Target, intestinal fatty acid-binding protein: MAFDGTWKVDRNENYEKFMEKMGINVVKRKLGAHDNLKLTITQEGNKFTVKESSNFRNIDVVFELGVDFAYSLADGTELTGTWTMEGNKLVGKFKRVDNGKELIAVREISGNELIQTYTYEGVEAKRIFKKE

Starting antibody Fv: VH: EVQLVESGAEVKKPGSSVKVSCKASGDSFSKYAYSWVRQAPGQGLEWMGGISLEYDYTNYAQKFQGRVTITADESTSTAYMELSSLRSEDTAVYYCARIQKLKDKDGHPQLEMDVWGQGTTVTVSS VL: QSALTQPASVSGSLGQSVTISCTGSSSKIGVTVEYSWYQQHPGKAPNLMIYDTKRASGVSNRFSGSKSGNTASLTISGLQAEDEADYYCSSRLFFPTYVFGGGTKLTVL

Structure prediction before any mutation:
Amino acid sequence: MAFDGTWKVDRNENYEKFMEKMGINVVKRKLGAHDNLKLTITQEGNKFTVKESSNFRNIDVVFELGVDFAYSLADGTELTGTWTMEGNKLVGKFKRVDNGKELIAVREISGNELIQTYTYEGVEAKRIFKKE
Amino acid sequence: EVQLVESGAEVKKPGSSVKVSCKASGDSFSKYAYSWVRQAPGQGLEWMGGISLEYDYTNYAQKFQGRVTITADESTSTAYMELSSLRSEDTAVYYCARIQKLKDKDGHPQLEMDVWGQGTTVTVSS
Amino acid sequence: QSALTQPASVSGSLGQSVTISCTGSSSKIGVTVEYSWYQQHPGKAPNLMIYDTKRASGVSNRFSGSKSGNTASLTISGLQAEDEADYYCSSRLFFPTYVFGGGTKLTVL
């Protein structure tokens, strides 16, 4: 499947500003900007298994397209939302439990790169991963 | 292989401070992180705080915030934990532990306390 | 704050199997955190046995770890007298932050 594989973060664009908009403190923003995030993604039909590891935590996430689930960001921010496929893009529409505000995440493949784009309160950031 | 050797037992009066050292043998001290874990007599393990030398980042358990200070000296490969304003309930064995990146089958790092010091007994009594 | 709940004690006979449970305070459906297991004999430092579901280097294959949802399990098969010890689960919050369960005393009958 197009997203299958192990992907390691290569570079970020505007990620610290996104984290600042999310309310993440300066210490955690500096750590998060250099977290060495790695994703191992396996898709079986509508079911995705994503193993997330970084310098700061490891978690296994299982979600199904179109099915709501709950997720905690590394800083403790609680989200609820749903992943769907829109063309060749994996689109996550989430809301923060603490304030109801929307966070949009988009994953797409471009050559040997996985591009994850976040949008929150008018701020857009990207995390670009290379396949291992 | 790494060994962690802690400083010797201490007897302290209430209200004083104690500073326990943890000397690491082997290479790459600055590439690791170190935890301090204590155990009161007959009680379980209690995480106190840790320092990542790689990321120059220190964090403490809420219970000890304001009383514990964790530092390291890279030139001597030694981590330190200082606990101030001692009280009788601080009587415990104090362990240091190295946090190592252990890889699982998918190549993801798991951050685990794989090497422990022998423990330092601190007794707080009048 | 994440709390880890373990039974205070467990017992088993020589040659049998026992399972020690560790339950976290909350879990999201479809999200699983990593747990680790430590063994501690009286007067000794803890020793890492299981990280996530893998045995640490040098640990007997009689020890195995598993997880489901917010519960991790340590299973010890073919119980031997030397398995009598205290066992702690732990999880990692935001690195380098850890939390331990209350510990389980294993008695071998």

The site lies mainly on the target's β-strands, around Lys38, Thr40 and the stretch from Lys51 to Val62, which includes a loop at Asn55 and Phe56. CDR-H3 covers the region around Lys51, CDR-L1 pairs backbone to backbone with Asp60 and Val62, and CDR-L3 rests against Phe56. CDR-H2 reaches Val27, Leu31 and Asn55.

Antibody residues carry the prefix H: or L: for the heavy or light chain and are numbered sequentially along each; target residues have no prefix. Each mutant is made from, and compared with, the best design so far, called the parent. All structures and binding outcomes are computed, and none has been checked by experiment.

## Mutant 1: H:108 and L:32

H:p.His108Phe/L:p.Thr32Tyr alters both chains. H:His108, in CDR-H3, lies against Lys38, Lys51 and Ser53 and hydrogen-bonds to Thr40 and Ser53. L:Thr32, in CDR-L1, shares a backbone hydrogen bond with Asp60.

The modelled interface deteriorates sharply, and the antibody can no longer be placed reliably. Phenylalanine cannot make histidine's side-chain hydrogen bonds, and tyrosine may crowd the strand pairing, but either substitution could be responsible.

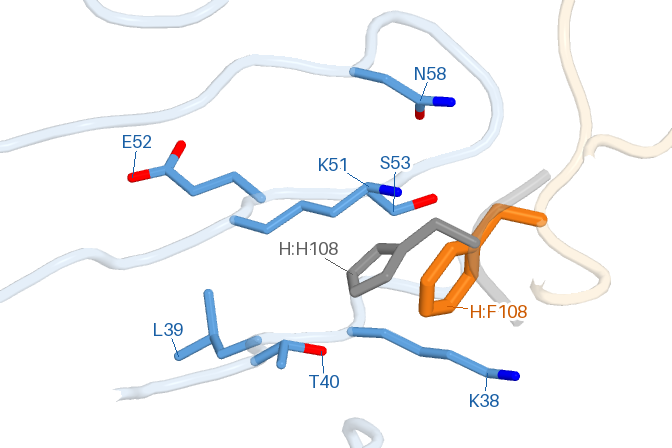
H:p.His108Phe near Lys38, Thr40, Lys51 and Ser53, with the old side chain gray, the new one orange and target residues blue. The close-ups each come from a single predicted structure, whose polar contacts are dashed; the text goes by what most predictions agree on, which may be fewer bonds.

## Mutant 2: H:57

H:p.Tyr57Trp enlarges a CDR-H2 ring that touches Val27 and Leu31.

Predicted binding is much weaker. With no trustworthy bound arrangement, there are no new contacts to read. Although tryptophan suits hydrophobic partners in general, its double ring may not fit this space.

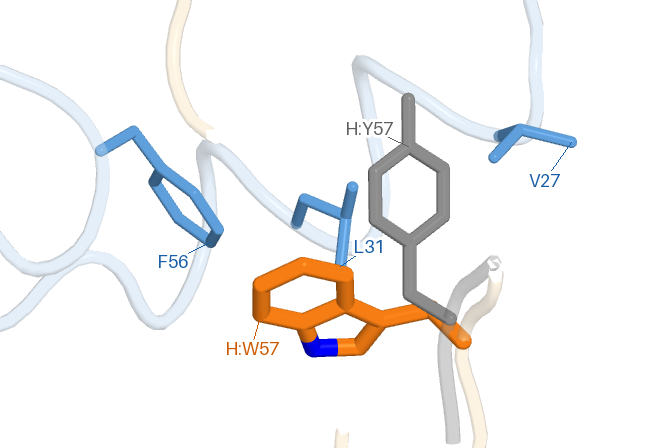
H:p.Tyr57Trp laid onto the parent's pose, beside Val27, Leu31 and Phe56.

## Mutant 3: L:34

L:p.Glu34His replaces an acidic CDR-L1 residue that leans on Asn58.

The modelled interface improves greatly, and this mutant becomes the parent. L:His34 touches both Asn58 and Ile59 and hydrogen-bonds to Asp60. Elsewhere, L:Arg92 gains hydrogen bonds to the backbone of Ser54 and Asn55, while L:Val31 leaves Val61. The likely benefit is that a negative charge near Asp60 gives way to a hydrogen-bond donor.

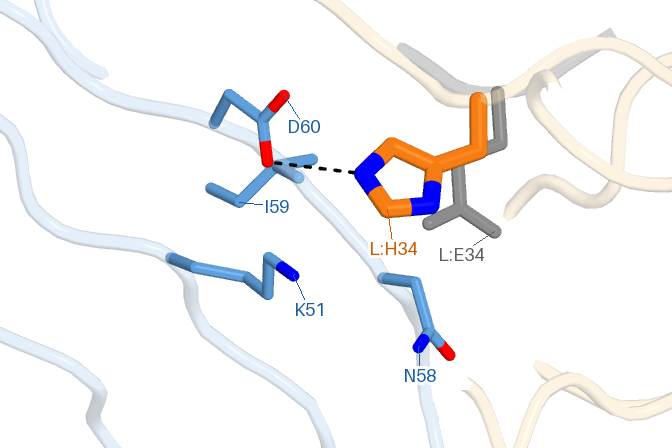
L:p.Glu34His with Lys51, Asn58, Ile59 and Asp60.

## Mutant 4: L:33 and L:35

L:p.Val33Tyr/L:p.Tyr35Lys changes the residues on either side of that histidine. L:Val33 only grazes Asn58 and Ile59, and L:Tyr35 has no lasting contact with the target.

The pair is predicted to stabilize the complex, and both substitutions are carried forward. L:Tyr33 lies against Arg57 and Ile59 and hydrogen-bonds to Arg57, whereas L:Lys35 finds no consistent partner. L:His34 adds contact with Lys51 and a backbone bond to Asn58, and L:Val31 reaches Tyr71. Losses include the H:Tyr57 contact with Leu31 and the H:Gln110 hydrogen bond to Asn58. The new ring plausibly fills unused space, though this mutant cannot separate the two substitutions.

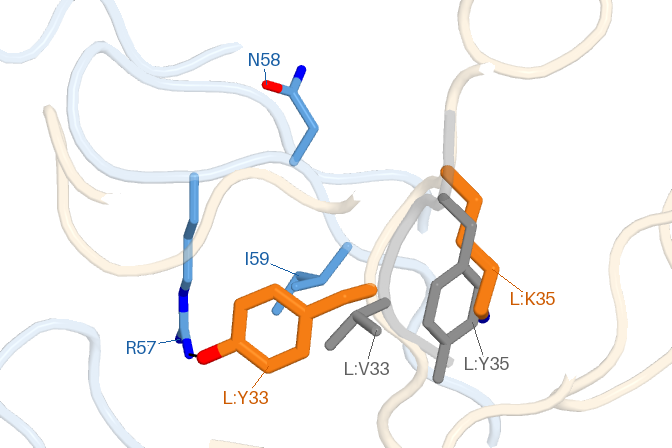
L:p.Val33Tyr/L:p.Tyr35Lys with Arg57, Asn58 and Ile59.

## Mutant 5: L:92

L:p.Arg92Glu reverses a charge in CDR-L3. The arginine rests on Arg57 and hydrogen-bonds to Asn58 and the backbone of Phe56.

This mutant is expected to be a weaker binder. Glutamate makes only glancing contact with those residues, and L:Tyr33 loses its packing against Arg57. An acid might seem a natural partner for Arg57, but arginine's reach and hydrogen-bond donors appear to matter more.

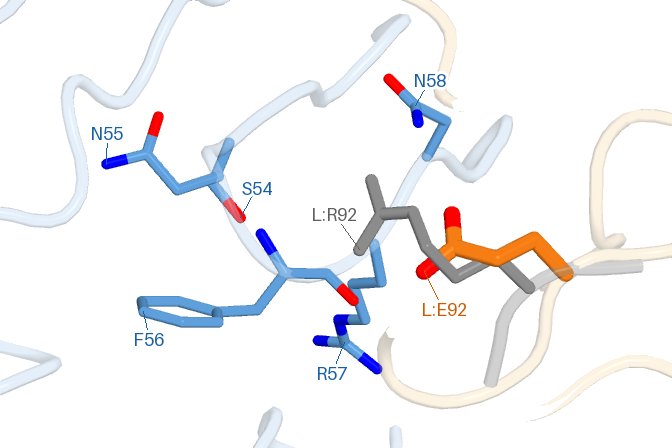
L:p.Arg92Glu beside the target segment from Ser54 to Asn58.

## Mutant 6: L:33

L:p.Tyr33Phe removes the hydroxyl from the tyrosine that covers Arg57 and Ile59 and hydrogen-bonds to Arg57.

Predicted binding is essentially unchanged, so the parent stays. Phenylalanine loses the hydrogen bond but still covers both residues, which suggests that the ring supplies most of this position's value.

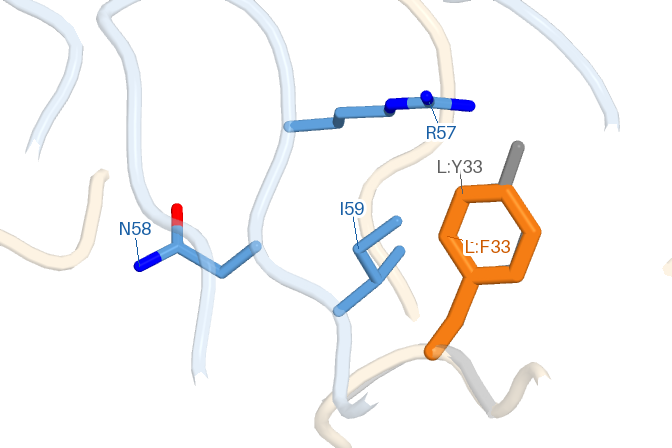
L:p.Tyr33Phe with Arg57, Asn58 and Ile59.

## Mutant 7: L:30

L:p.Gly30Asp adds a side chain where CDR-L1 pairs with the backbone of Val62.

The modelled interface is about as good as before, and the substitution is not kept. Aspartate preserves the pairing, touches Phe69 and hydrogen-bonds to the backbone of Ala70, while H:Gln110 regains its bond to Asn58. The cost of stripping water from a carboxylate may offset these gains.

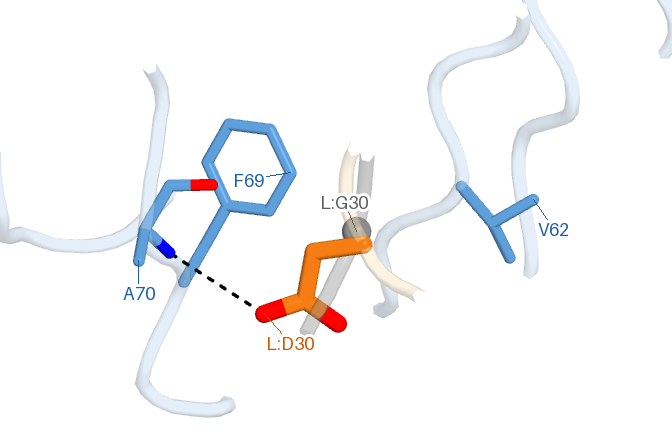
L:p.Gly30Asp with Val62, Phe69 and Ala70.

## Mutant 8: H:107 and L:92

H:p.Gly107Lys/L:p.Arg92Tyr alters both CDR3 loops. H:Gly107 hydrogen-bonds to Lys38 through its backbone, and L:Arg92 engages Phe56, Arg57 and Asn58.

Predicted binding is reduced. H:Lys107 touches Asn58 instead of Lys38, and L:Tyr92 stays against Arg57 without arginine's hydrogen bonds. H:Asp104 and H:Asp106 both lose their salt bridges to Lys51, and H:His108 loses contact with Leu39. A disturbed CDR-H3, the missing light-chain bonds, or both could account for the result.

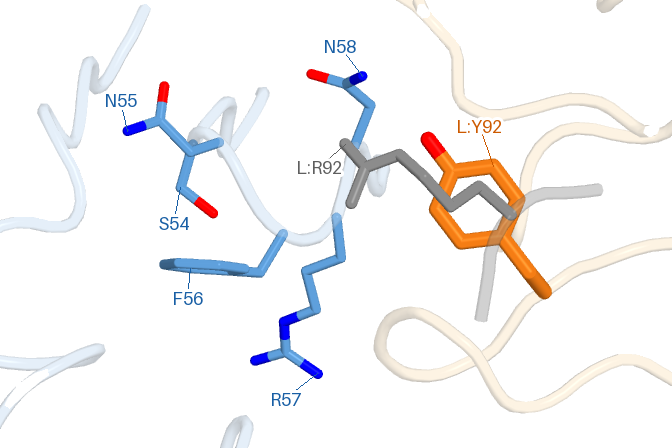
L:p.Arg92Tyr beside the target segment from Ser54 to Asn58.

## Mutant 9: L:33

L:p.Tyr33Thr puts a small, branched side chain in place of the ring over Arg57 and Ile59.

The substitution is predicted to destabilize the complex. Threonine merely brushes Asn58 and Ile59, as valine does in the starting design. L:Asp52 loses a salt bridge to Lys51 and L:Phe94 leaves Ala74, although heavy-chain contacts with Leu31 and Asn58 return. Threonine is probably too short to replace the ring's packing.

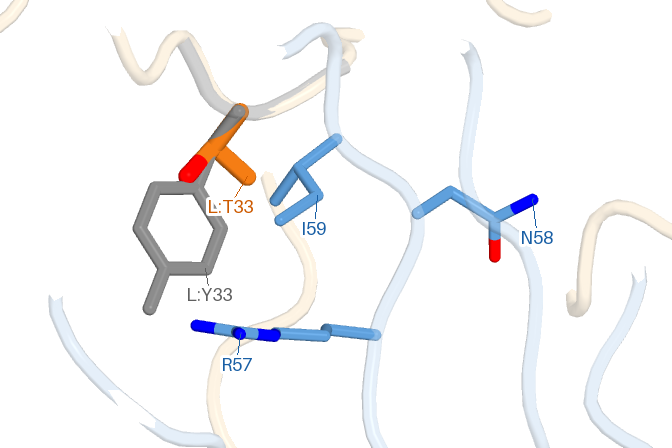
L:p.Tyr33Thr with Arg57, Asn58 and Ile59.

## Mutant 10: H:106

H:p.Asp106Glu lengthens a CDR-H3 acid that touches Lys51 and forms a salt bridge with it.

Predicted binding stays about level, and the parent is retained. Glutamate keeps the salt bridge, so charge seems more important here than exact length.

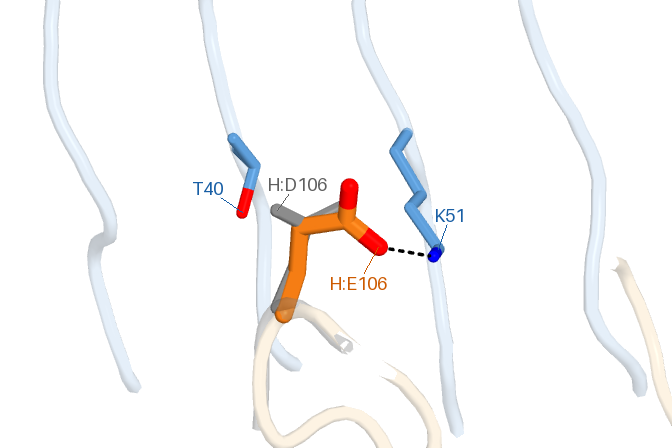
H:p.Asp106Glu with Thr40 and Lys51.

## Mutant 11: H:111

H:p.Leu111Lys introduces a charge at a CDR-H3 position that rests against Asn55.

The mutant is expected to bind about as well as the parent and is not carried forward. Lysine maintains the contact and adds a hydrogen bond to the Asn55 backbone. Its aliphatic stem may stand in for leucine, while the new bond perhaps just replaces one with water.

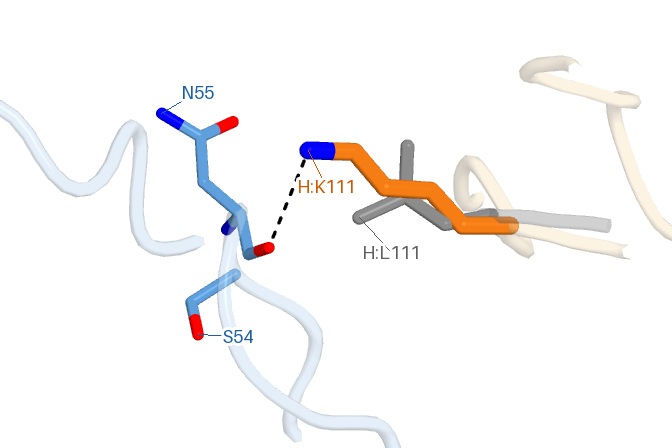
H:p.Leu111Lys with Ser54 and Asn55.

## Mutant 12: L:33

L:p.Tyr33Arg exchanges the ring on Arg57 and Ile59 for a long, positively charged side chain.

The modelled interface deteriorates. Arginine hardly meets Asn58 and Ile59 and does not engage Arg57, which may repel it. Taken with phenylalanine and threonine, this suggests that the position needs an uncharged aromatic surface and that size alone is insufficient.

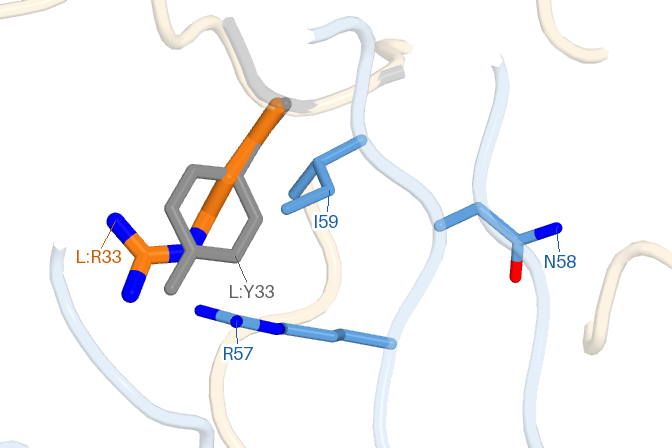
L:p.Tyr33Arg with Arg57, Asn58 and Ile59.

## Mutant 13: H:57 and H:107

H:p.Tyr57Met/H:p.Gly107Ala replaces the CDR-H2 tyrosine, which in this parent touches Val27, and the glycine whose backbone bonds to Lys38.

Predicted binding is far weaker. The antibody shifts on the target, with H:Met57 making no stable contact and H:Ala107 only skimming Lys38 and Ser53. H:Tyr55 lets go of Asn55, and H:Asp104 loses its salt bridge to Lys51. A need for tyrosine at H:57 would also fit the tryptophan result, but alanine may contribute by reshaping CDR-H3.

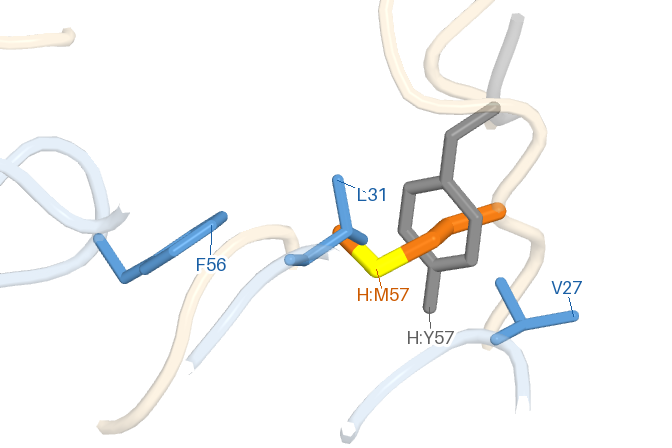
H:p.Tyr57Met with Val27, Leu31 and Phe56.

## Mutant 14: H:107

H:p.Gly107Asp changes only the glycine that hydrogen-bonds to Lys38.

There is no appreciable change in predicted binding, and glycine stays. Aspartate keeps the backbone bond, so this position can accept a side chain. An acid may be easier to accommodate near Lys38, but the separate effects of lysine and alanine remain unknown.

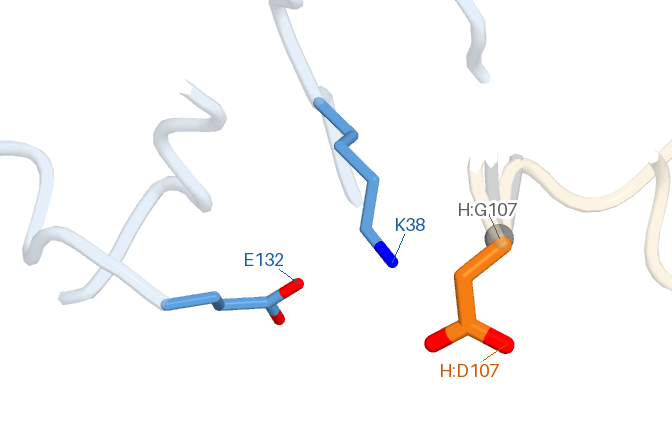
H:p.Gly107Asp with Lys38 and Glu132.

## Mutant 15: L:32

L:p.Thr32Leu places a hydrophobic side chain on the residue paired with the backbone of Asp60.

The modelled interface holds roughly steady, and the parent remains. The backbone bond survives; elsewhere, H:Gln110 regains its bond to Asn58 and H:Leu111 loses contact with Asn55. A main-chain interaction probably allows some freedom of side chain, though not necessarily enough for the tyrosine in mutant 1.

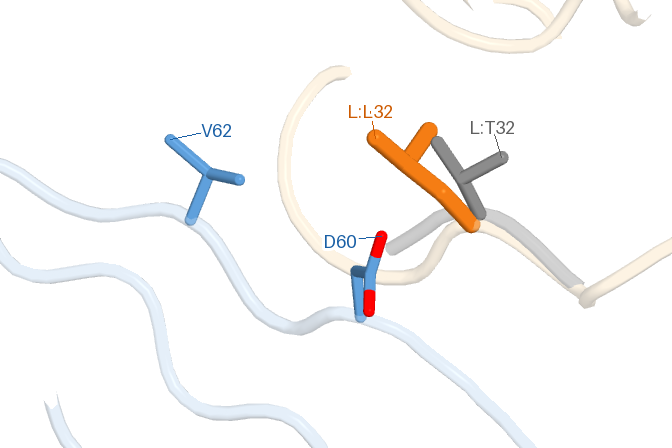
L:p.Thr32Leu with Asp60 and Val62.

## Mutant 16: H:110

H:p.Gln110His replaces a CDR-H3 glutamine that sits against Asn58.

Predicted binding is stronger, and the substitution is kept. Histidine also sits against Asn58, and L:Asp52 loses its salt bridge to Lys51, so the contacts do not explain the improvement.

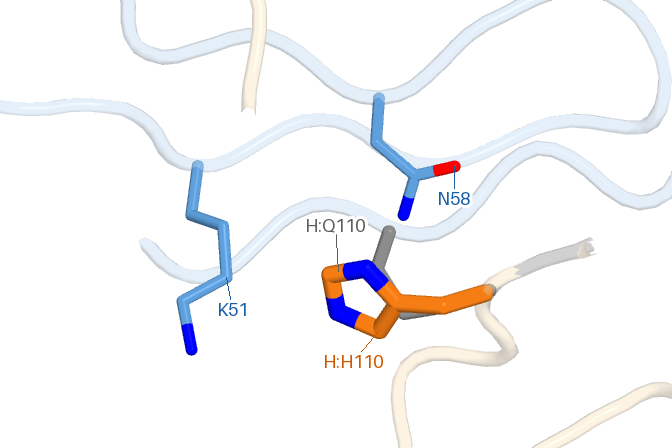
H:p.Gln110His with Lys51 and Asn58.

## What the predictions favor

The best design is mutant 16, which carries H:p.Gln110His/L:p.Val33Tyr/L:p.Glu34His/L:p.Tyr35Lys. Its interface is modelled with confidence, and it is expected to be a much stronger binder than the starting Fv.

Final Fv: VH: EVQLVESGAEVKKPGSSVKVSCKASGDSFSKYAYSWVRQAPGQGLEWMGGISLEYDYTNYAQKFQGRVTITADESTSTAYMELSSLRSEDTAVYYCARIQKLKDKDGHPHLEMDVWGQGTTVTVSS VL: QSALTQPASVSGSLGQSVTISCTGSSSKIGVTYHKSWYQQHPGKAPNLMIYDTKRASGVSNRFSGSKSGNTASLTISGLQAEDEADYYCSSRLFFPTYVFGGGTKLTVL

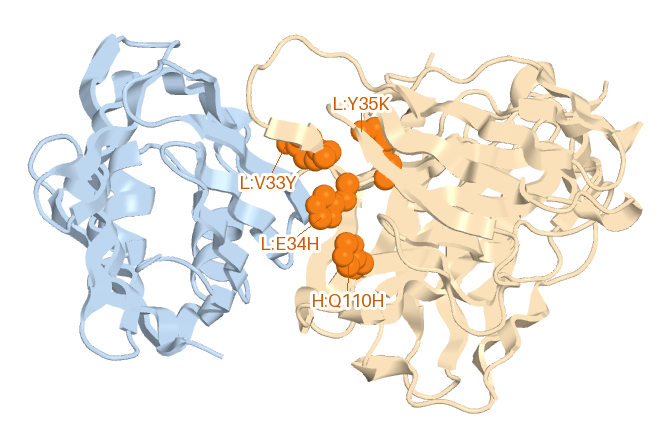
The whole final complex, with the target pale blue, the antibody pale orange and side chains that differ from the start as orange spheres.

In the light chain, the predictions favor a CDR-L1 that pairs with the target backbone at Asn58, Asp60 and Val62. This loop does best with tyrosine or phenylalanine at L:33, over Arg57 and Ile59, and with histidine rather than glutamate at L:34, beside Asp60. Arginine at L:92 supplies hydrogen bonds to Asn58 and the backbone from Ser54 to Phe56.

In the heavy chain, the favored design has acids at H:104 and H:106 facing Lys51, histidine at H:108 bonding to Thr40 and Ser53, histidine at H:110 against Asn58, and tyrosine at H:57 near Leu31. Of these, H:104 is never varied and H:108 is never varied alone, so their roles rest mainly on modelled contacts.

The predictions argue against threonine or arginine at L:33, glutamate at L:92 and tryptophan at H:57, and they suggest caution with changes that break the Lys51 salt bridges from CDR-H3. Single substitutions that preserve the existing interaction are tolerated at L:30, L:32, H:106, H:107 and H:111, but an extra hydrogen bond does not by itself improve predicted binding.